Student: A lone tryptophan sits among the hydrophobic side chains at the site on our target, a PAS fold-4 domain-containing protein from Desulfohalobiaceae. How does a 71-residue minibinder cover that surface?

The target sequence is: MDTAIDFETIVQKVAQVAIVLDAELTIVWANAKAAEVAGCDPVGQKCYAVYQDRQTPCEGCHTLETFATGKSIPNTSTVTEADGSQRFFDGFTTVVGRDADGTIRYVAEVAGEVPHL

The starting binder is: SFQERAEKAYEYYLKMMARGIYSNEELDRALEMTEKIIDEGLKEMNPDNRKDLLAFLLLAVIYFEYYMLRQ

Modelled complex:
């Protein structure tokens, strides 16, 4: 009988979008909110493809900036749904995994949905 | 251990949110504690350990919530 905390179950249910990305911008883990916003299971897909309908990283990608610098980077983003409606998010990207040699392996994006501005 | 520190940070977070009233000083201390746990954990983590990874993600969510409250 170890810790009673099930971190995965907790993060799966939070109101925020929470995703984990590798250096190739592939989503390796996503919570329920992230899947709801994507309209599909986003794991295994590129974040720019599943959220922005792009074939290349977004201009000024904050995830790539966190990979490059190790710094947490605040951002804003817009996701356009299939019916054309838009949803708006405030969030940040931050390091959540390093290899033994210090190389950044995983970056997370955490984002809260905000009202239309 | 890192996972034990993450568990304590989550328990502290739940107590903070249940109160509903907190000072800027309390929020600054909570941000500092959470950031320190993340920074120390990144030095000792195994990135292939799923429970470690998801504990980090929970800490990132907690940090985000404190940050938004602090503005």
């Amino acid at each position: 009988m170890d810790t009673a905390i099930d971190f995965e179950t907790i993060v799966q249910k939070v109101a925020q979008v929470a995703i984990v990305l590798d250096a190739e911008l592939t989503i390796v883990w996503a919570n329920a909110k992230a899947a709801e916003v994507a309209g599909c299971d986003p794991v295994g897909q590129k974040c720019y493809a599943v959220y922005q309908d792009r074939q290349t990283p977004c201009e000024g990608c904050h995830t790539l900036e966190t990979f490059a610098t190790g710094k947490s980077i605040p951002n804003t983003s817009t996701v356009t749904e299939a019916d054309g409606s838009q949803r708006f998010f405030d969030g940040f990207t931050t390091v959540v995994g390093r290899d033994a040699d210090g190389t950044i392996r995983y970056v997370a994006e955490v984002a809260g949905e905000v009202p239309h501005l | 251990s890192f996972q034990e520190r993450a568990e304590k940070a989550y328990e502290y977070y739940l107590k903070m949110m249940a109160r509903g009233i907190y000072s800027n000083e309390e929020l600054d201390r909570a941000l500092e504690m959470t950031e320190k746990i993340i920074d120390e954990g990144l030095k000792e983590m195994n990135p292939d350990n799923r429970k470690d990874l998801l504990a980090f993600l929970l800490l990132a969510v907690i940090y985000f919530e404190y940050y938004m409250l602090r503005q």

Tutor: All structures and outcomes here are computed, not measured. The binder's third helix lays Leu54 and Leu57 against that tryptophan, target Trp29, and Phe64 across the target's strands near Phe92. Its first helix meets the target's N-terminal region around Phe7, while its second helix and the following loop lie by target Val96 and Gly97. This design is our first baseline.

Student: What does L42S do?

Tutor: It is predicted to be neutral, so the baseline stays. Leu42, in the binder's second helix, rests on target Val95, Val96 and Gly97, whereas serine only grazes Arg98. That packing may be dispensable, or offset by a new hydrogen bond from binder Lys51 to the backbone of target Thr3.

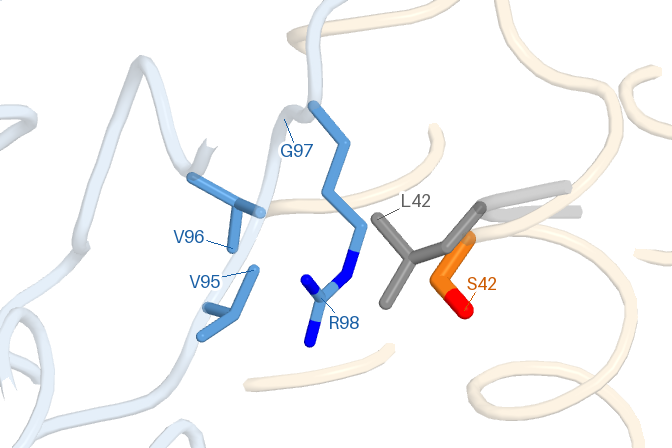
L42S beside target Val95, Val96, Gly97 and Arg98, with the old side chain gray, the new one orange and target residues blue. Only one of the repeated predictions is pictured each time, with dashes for its possible hydrogen bonds; the text goes by what most predictions agree on, which may be fewer bonds.

Student: And N49K/R50K?

Tutor: The modelled interface is about as good as before, and neither change is kept. Binder Lys50 preserves arginine's salt bridge to target Glu8. In the binder's loop, Lys49 adds a bridge to target Asp2 where asparagine has no steady partner, without evident gain.

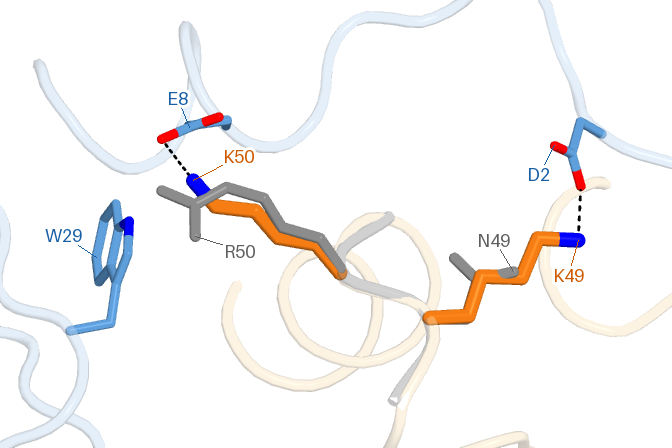
N49K/R50K with target Asp2, Glu8 and Trp29.

Student: How does R50N/F56Y fare?

Tutor: It is predicted to diminish binding. Binder Tyr56 keeps phenylalanine's contact with target Val96 and hydrogen-bonds to the backbone of Val95, but the uncharged Asn50 loses the bridge to target Glu8. Some packing elsewhere goes too, and either change could be responsible.

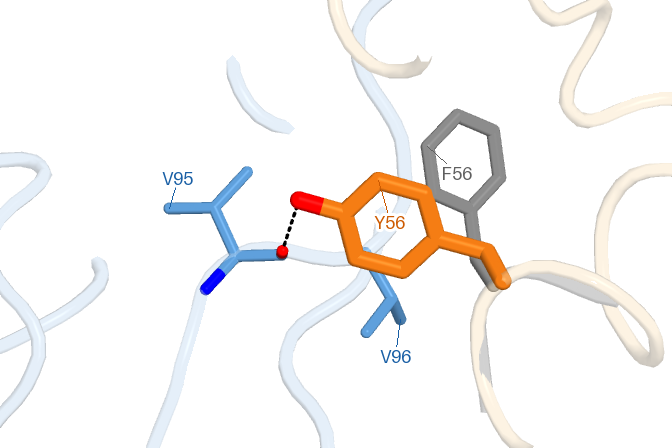
F56Y with target Val95 and Val96.

Student: What about K51R?

Tutor: It ties with the baseline by the score and is not adopted. Arginine lies against target Phe7 as lysine does, and its added hydrogen bond to the backbone of target Ile5 brings no clear advantage.

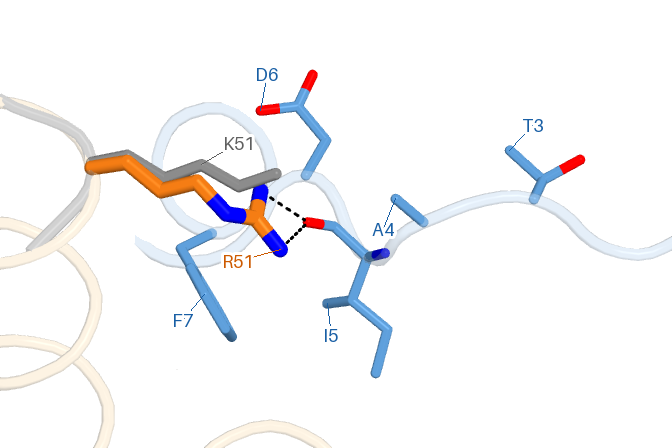
K51R alongside target residues Thr3 through Phe7.

Student: What comes of Q3Y/Y63T?

Tutor: The modelled interaction holds steady, as does the baseline. Binder Tyr3 retains contact with target Phe7 and adds Thr3, while the smaller Thr63 still reaches target Phe92. Both binder positions appear to allow some variety.

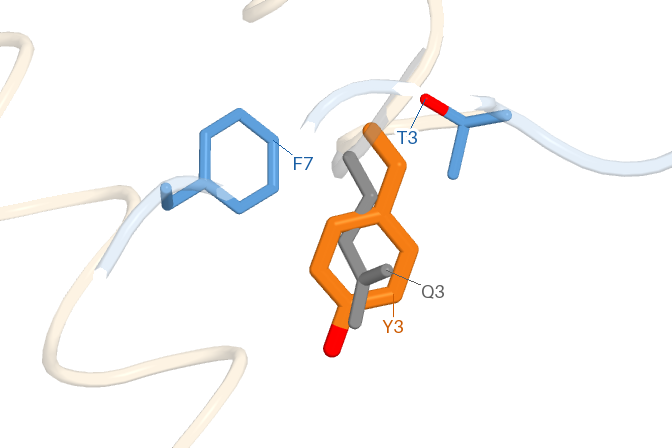
Q3Y with target Thr3 and Phe7.

Student: What happens with L57F?

Tutor: The modelled interface deteriorates sharply. Binder Leu57 nestles among target Val11, Ala18, Val20 and Trp29. Phenylalanine also reaches Ile19, Ala108 and Val110, but binder Leu42, Met45 and Pro47 each give up a contact. The larger ring may shift how the binder sits, so touching more residues need not mean fitting better.

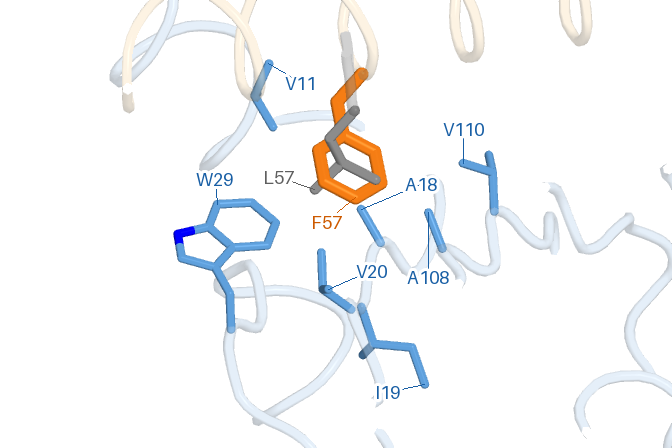
L57F among target Val11, Ala18, Ile19, Val20, Trp29, Ala108 and Val110.

Student: And L57N, at the same position?

Tutor: It is predicted to be strongly deleterious. No reliable bound arrangement emerges, so there are no new contacts to interpret. A polar amide would presumably pay for shedding water in this hydrophobic pocket, where it has few hydrogen-bond partners.

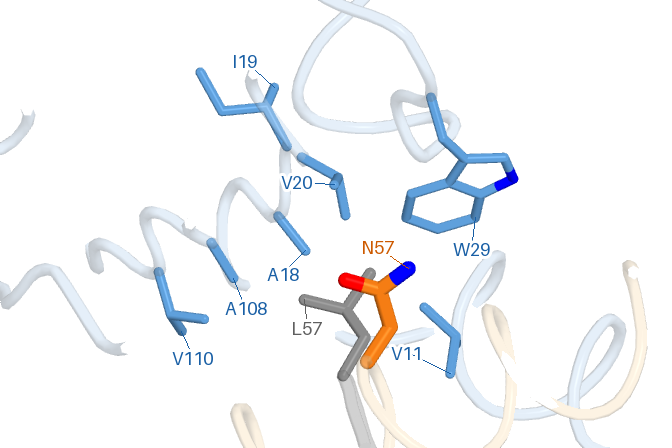
L57N with the target pocket around Val11, Ala18, Val20 and Trp29.

Student: How does Q3E/R50P compare?

Tutor: It is inferior by the score. Binder residue 3 leaves target Phe7 and puts a negative charge near Asp2, while Pro50 forfeits the bridge to target Glu8. Charge repulsion, the missing bridge and proline's constrained backbone are all plausible causes.

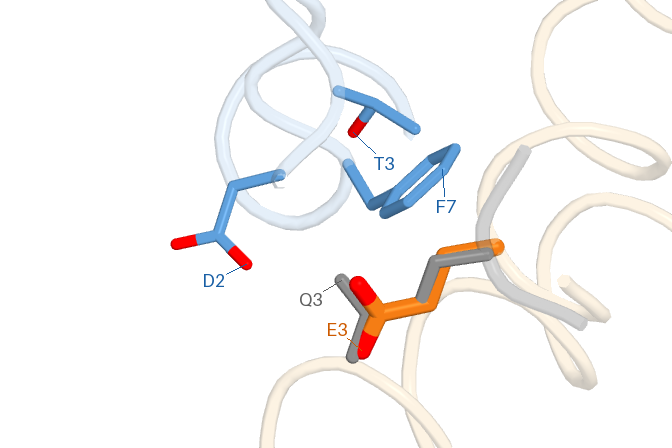
Q3E with target Asp2, Thr3 and Phe7.

Student: What is the effect of L53F/F64S?

Tutor: The modelled interaction gets much weaker. Binder Phe53 keeps target Val20 but trades Val96 and Tyr106 for Trp29. Binder Ser64 hydrogen-bonds to target Gln16 and touches Val110, yet loses the ring's broad coverage of Asp90, Gly91, Phe92, Ala111 and Gly112. The cost cannot be assigned to either change alone.

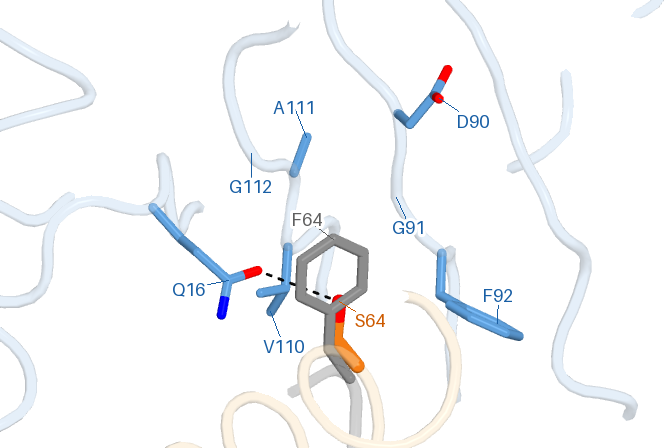
F64S with target Gln16, Asp90 through Phe92, and Val110 through Gly112.

Student: What does D48L do in the loop?

Tutor: It is predicted to diminish binding greatly. Binder Asp48 forms a salt bridge with target Arg105. Leucine finds no lasting partner, and neighbouring binder Pro47 also loses touch with that arginine, suggesting that the charge pair anchors the loop.

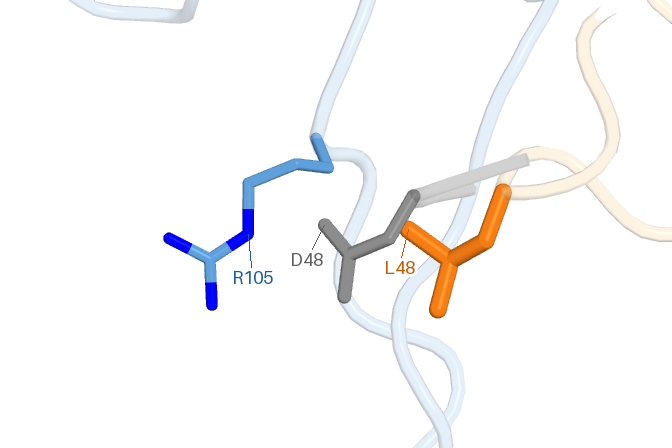
D48L with target Arg105.

Student: And E7Q/M45Y?

Tutor: The modelled interface deteriorates. Where binder Glu7 hydrogen-bonds to target Thr3, glutamine bonds to the backbones of Thr3 and Ile5. Binder Tyr45 bonds to the backbones of target Val96 and Gly97, where methionine simply rests on Gly97. However, binder Leu42 loses target Val96 and binder Lys51 loses target Phe7. New hydrogen bonds replace bonds to water, so they may not repay lost packing.

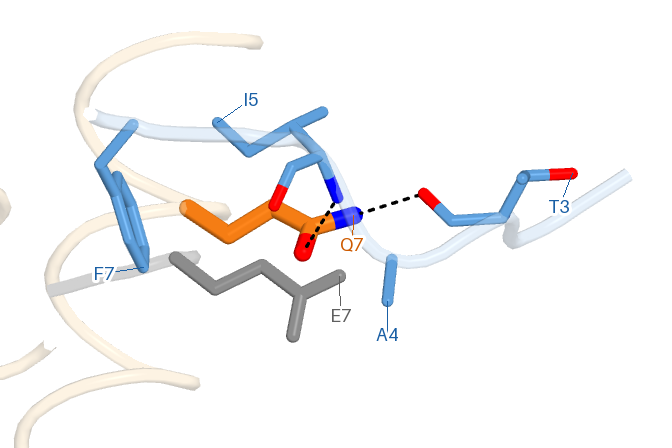
E7Q with target Thr3, Ala4, Ile5 and Phe7.

Student: Where does L42M/L54V land?

Tutor: This variant is predicted to be deleterious. Binder Met42 keeps leucine's contacts and adds target Arg98, but the shorter Val54 no longer reaches target Trp29. That gap and valine's poorer fit in helices are possible explanations, though neither change is tested alone.

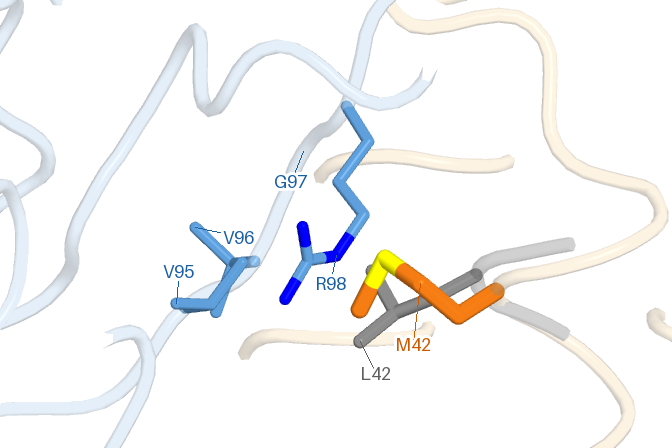
L42M with target Val95, Val96, Gly97 and Arg98.

Student: What about Y10F/E65R?

Tutor: By the score, it is far inferior. Binder Phe10 touches target Ile5 and Ile10 just as tyrosine does, whereas Arg65 only brushes target Gln16, losing glutamate's hydrogen bond. This points toward the charge reversal, without excluding a role for tyrosine's hydroxyl.

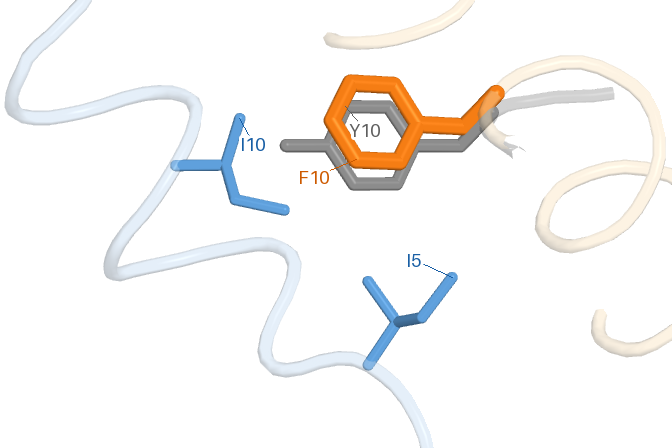
Y10F with target Ile5 and Ile10.

Student: How does L54M/F64H fare?

Tutor: The modelled interface improves, and this variant becomes the baseline. Binder Met54 maintains leucine's contacts with target Phe7, Glu8 and Trp29. His64 retains much of phenylalanine's packing while hydrogen-bonding to target Gln16 and the backbones of Asp90 and Gly112. Binder Met68 also settles against target Asp90. A ring with polar nitrogens seems suited to this partly polar patch, but the credit belongs to the pair.

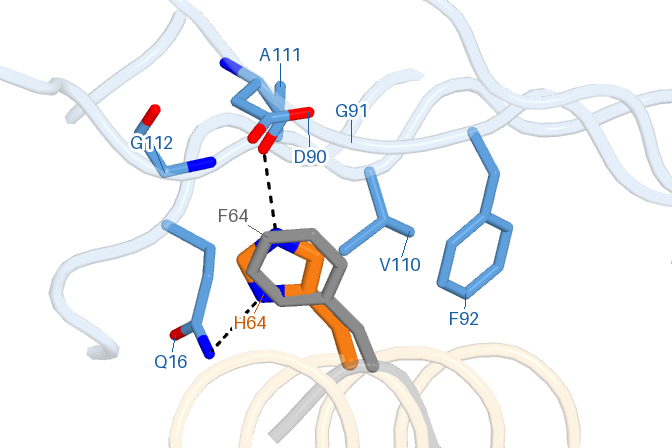
F64H with target Gln16, Asp90 through Phe92, and Val110 through Gly112.

Student: What does E35K do to that baseline?

Tutor: It is predicted to be neutral and is left out. Neither glutamate nor lysine at this spot in the binder's second helix makes steady contact with the target, which probably explains the indifference to charge.

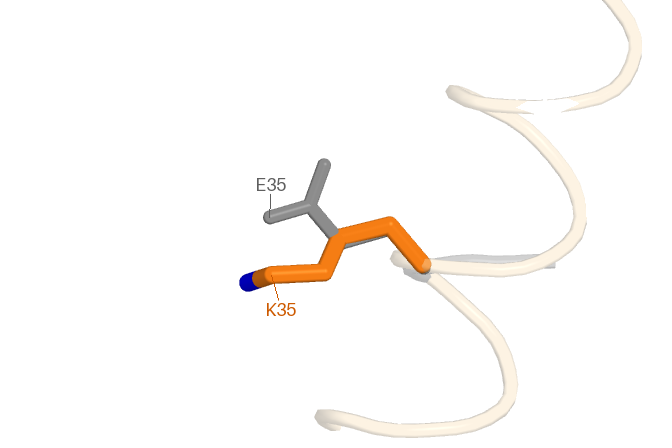
E35K, with no target residue near enough to draw.

Student: And L53Y?

Tutor: The modelled interaction becomes far weaker. Binder Leu53 sits against target Val96 and Tyr106, and tyrosine exchanges Val96 for Gly97. Binder Pro47 also slips from target Arg98 and Tyr106 toward Asp99. Together with the variant containing L53F, this suggests that an aromatic ring is too bulky here.

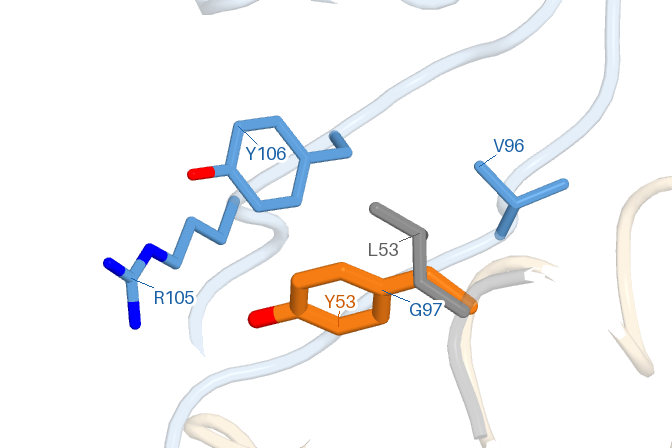
L53Y with target Val96, Gly97, Arg105 and Tyr106.

Student: What follows from K51M/M68E?

Tutor: The pair is predicted to diminish binding. In this baseline, binder Lys51 donates a hydrogen bond to the backbone of target Thr3, which methionine cannot do, though it still touches Phe7. Binder Glu68 scarcely meets target Asp90, perhaps because like charges repel. Either loss could matter.

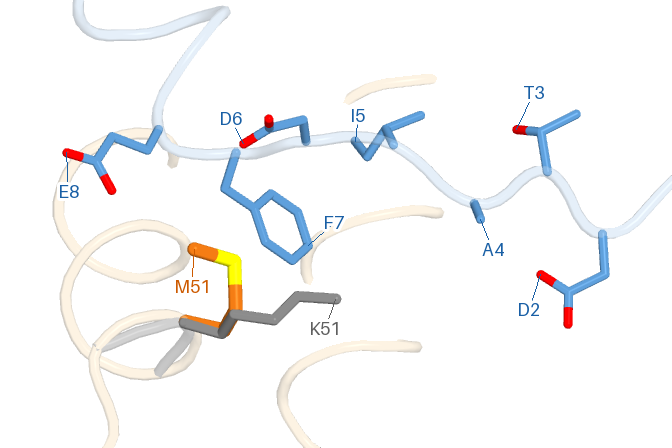
K51M alongside target residues Asp2 through Glu8.

Student: What about F56M?

Tutor: It is predicted to boost binding and joins the baseline. Methionine touches target Val96 as phenylalanine does, and the gains appear nearby: binder Leu42, Met45 and Pro47 pick up target Arg98, Val96 and Asp99, respectively. A slimmer, flexible side chain may let that part of the binder settle closer.

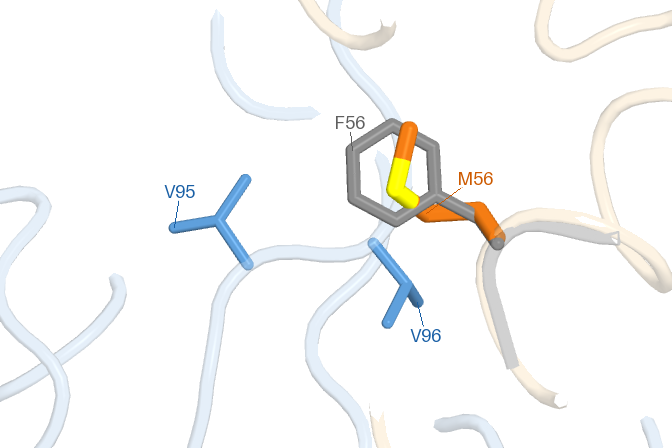
F56M with target Val95 and Val96.

Student: Which design comes out best overall?

Tutor: The one carrying L54M/F56M/F64H, which is far superior to the start by the score and has a confidently predicted interface.

Its sequence is: SFQERAEKAYEYYLKMMARGIYSNEELDRALEMTEKIIDEGLKEMNPDNRKDLMAMLLLAVIYHEYYMLRQ

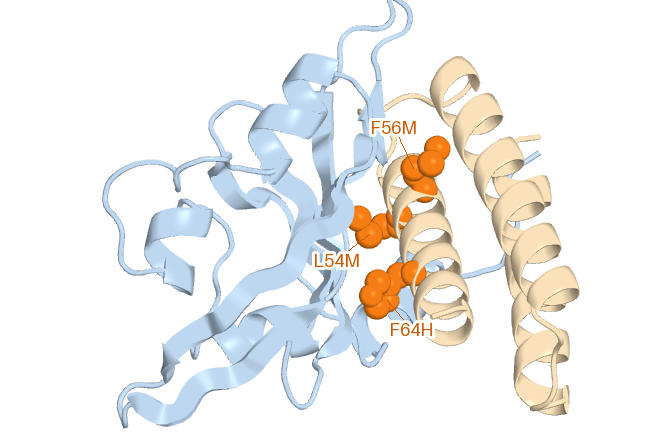
The whole final complex, with the target pale blue, the binder pale orange and side chains that differ from the start as orange spheres.

Student: So what does this target want from a binder?

Tutor: The predictions favor a third helix with medium-sized hydrophobic side chains: Leu57 and Met54 against target Trp29, Leu53 and Met56 against target Val96. They also favor histidine at binder position 64, tested only alongside Met54, combining ring packing with hydrogen bonds. Around that core, they favor binder Asp48 opposite target Arg105 and, less certainly, a positive residue at 50 for target Glu8, a hydrogen-bond donor at 51, and Glu65 by target Gln16.

Binder positions 35, 42, 49 and 63 look more tolerant. The predictions argue against aromatic rings at 53 or 57, a polar residue at 57 and broken salt bridges. Paired changes also cast doubt on short side chains at 54 or 64, and on acidic ones facing target Asp2 or Asp90.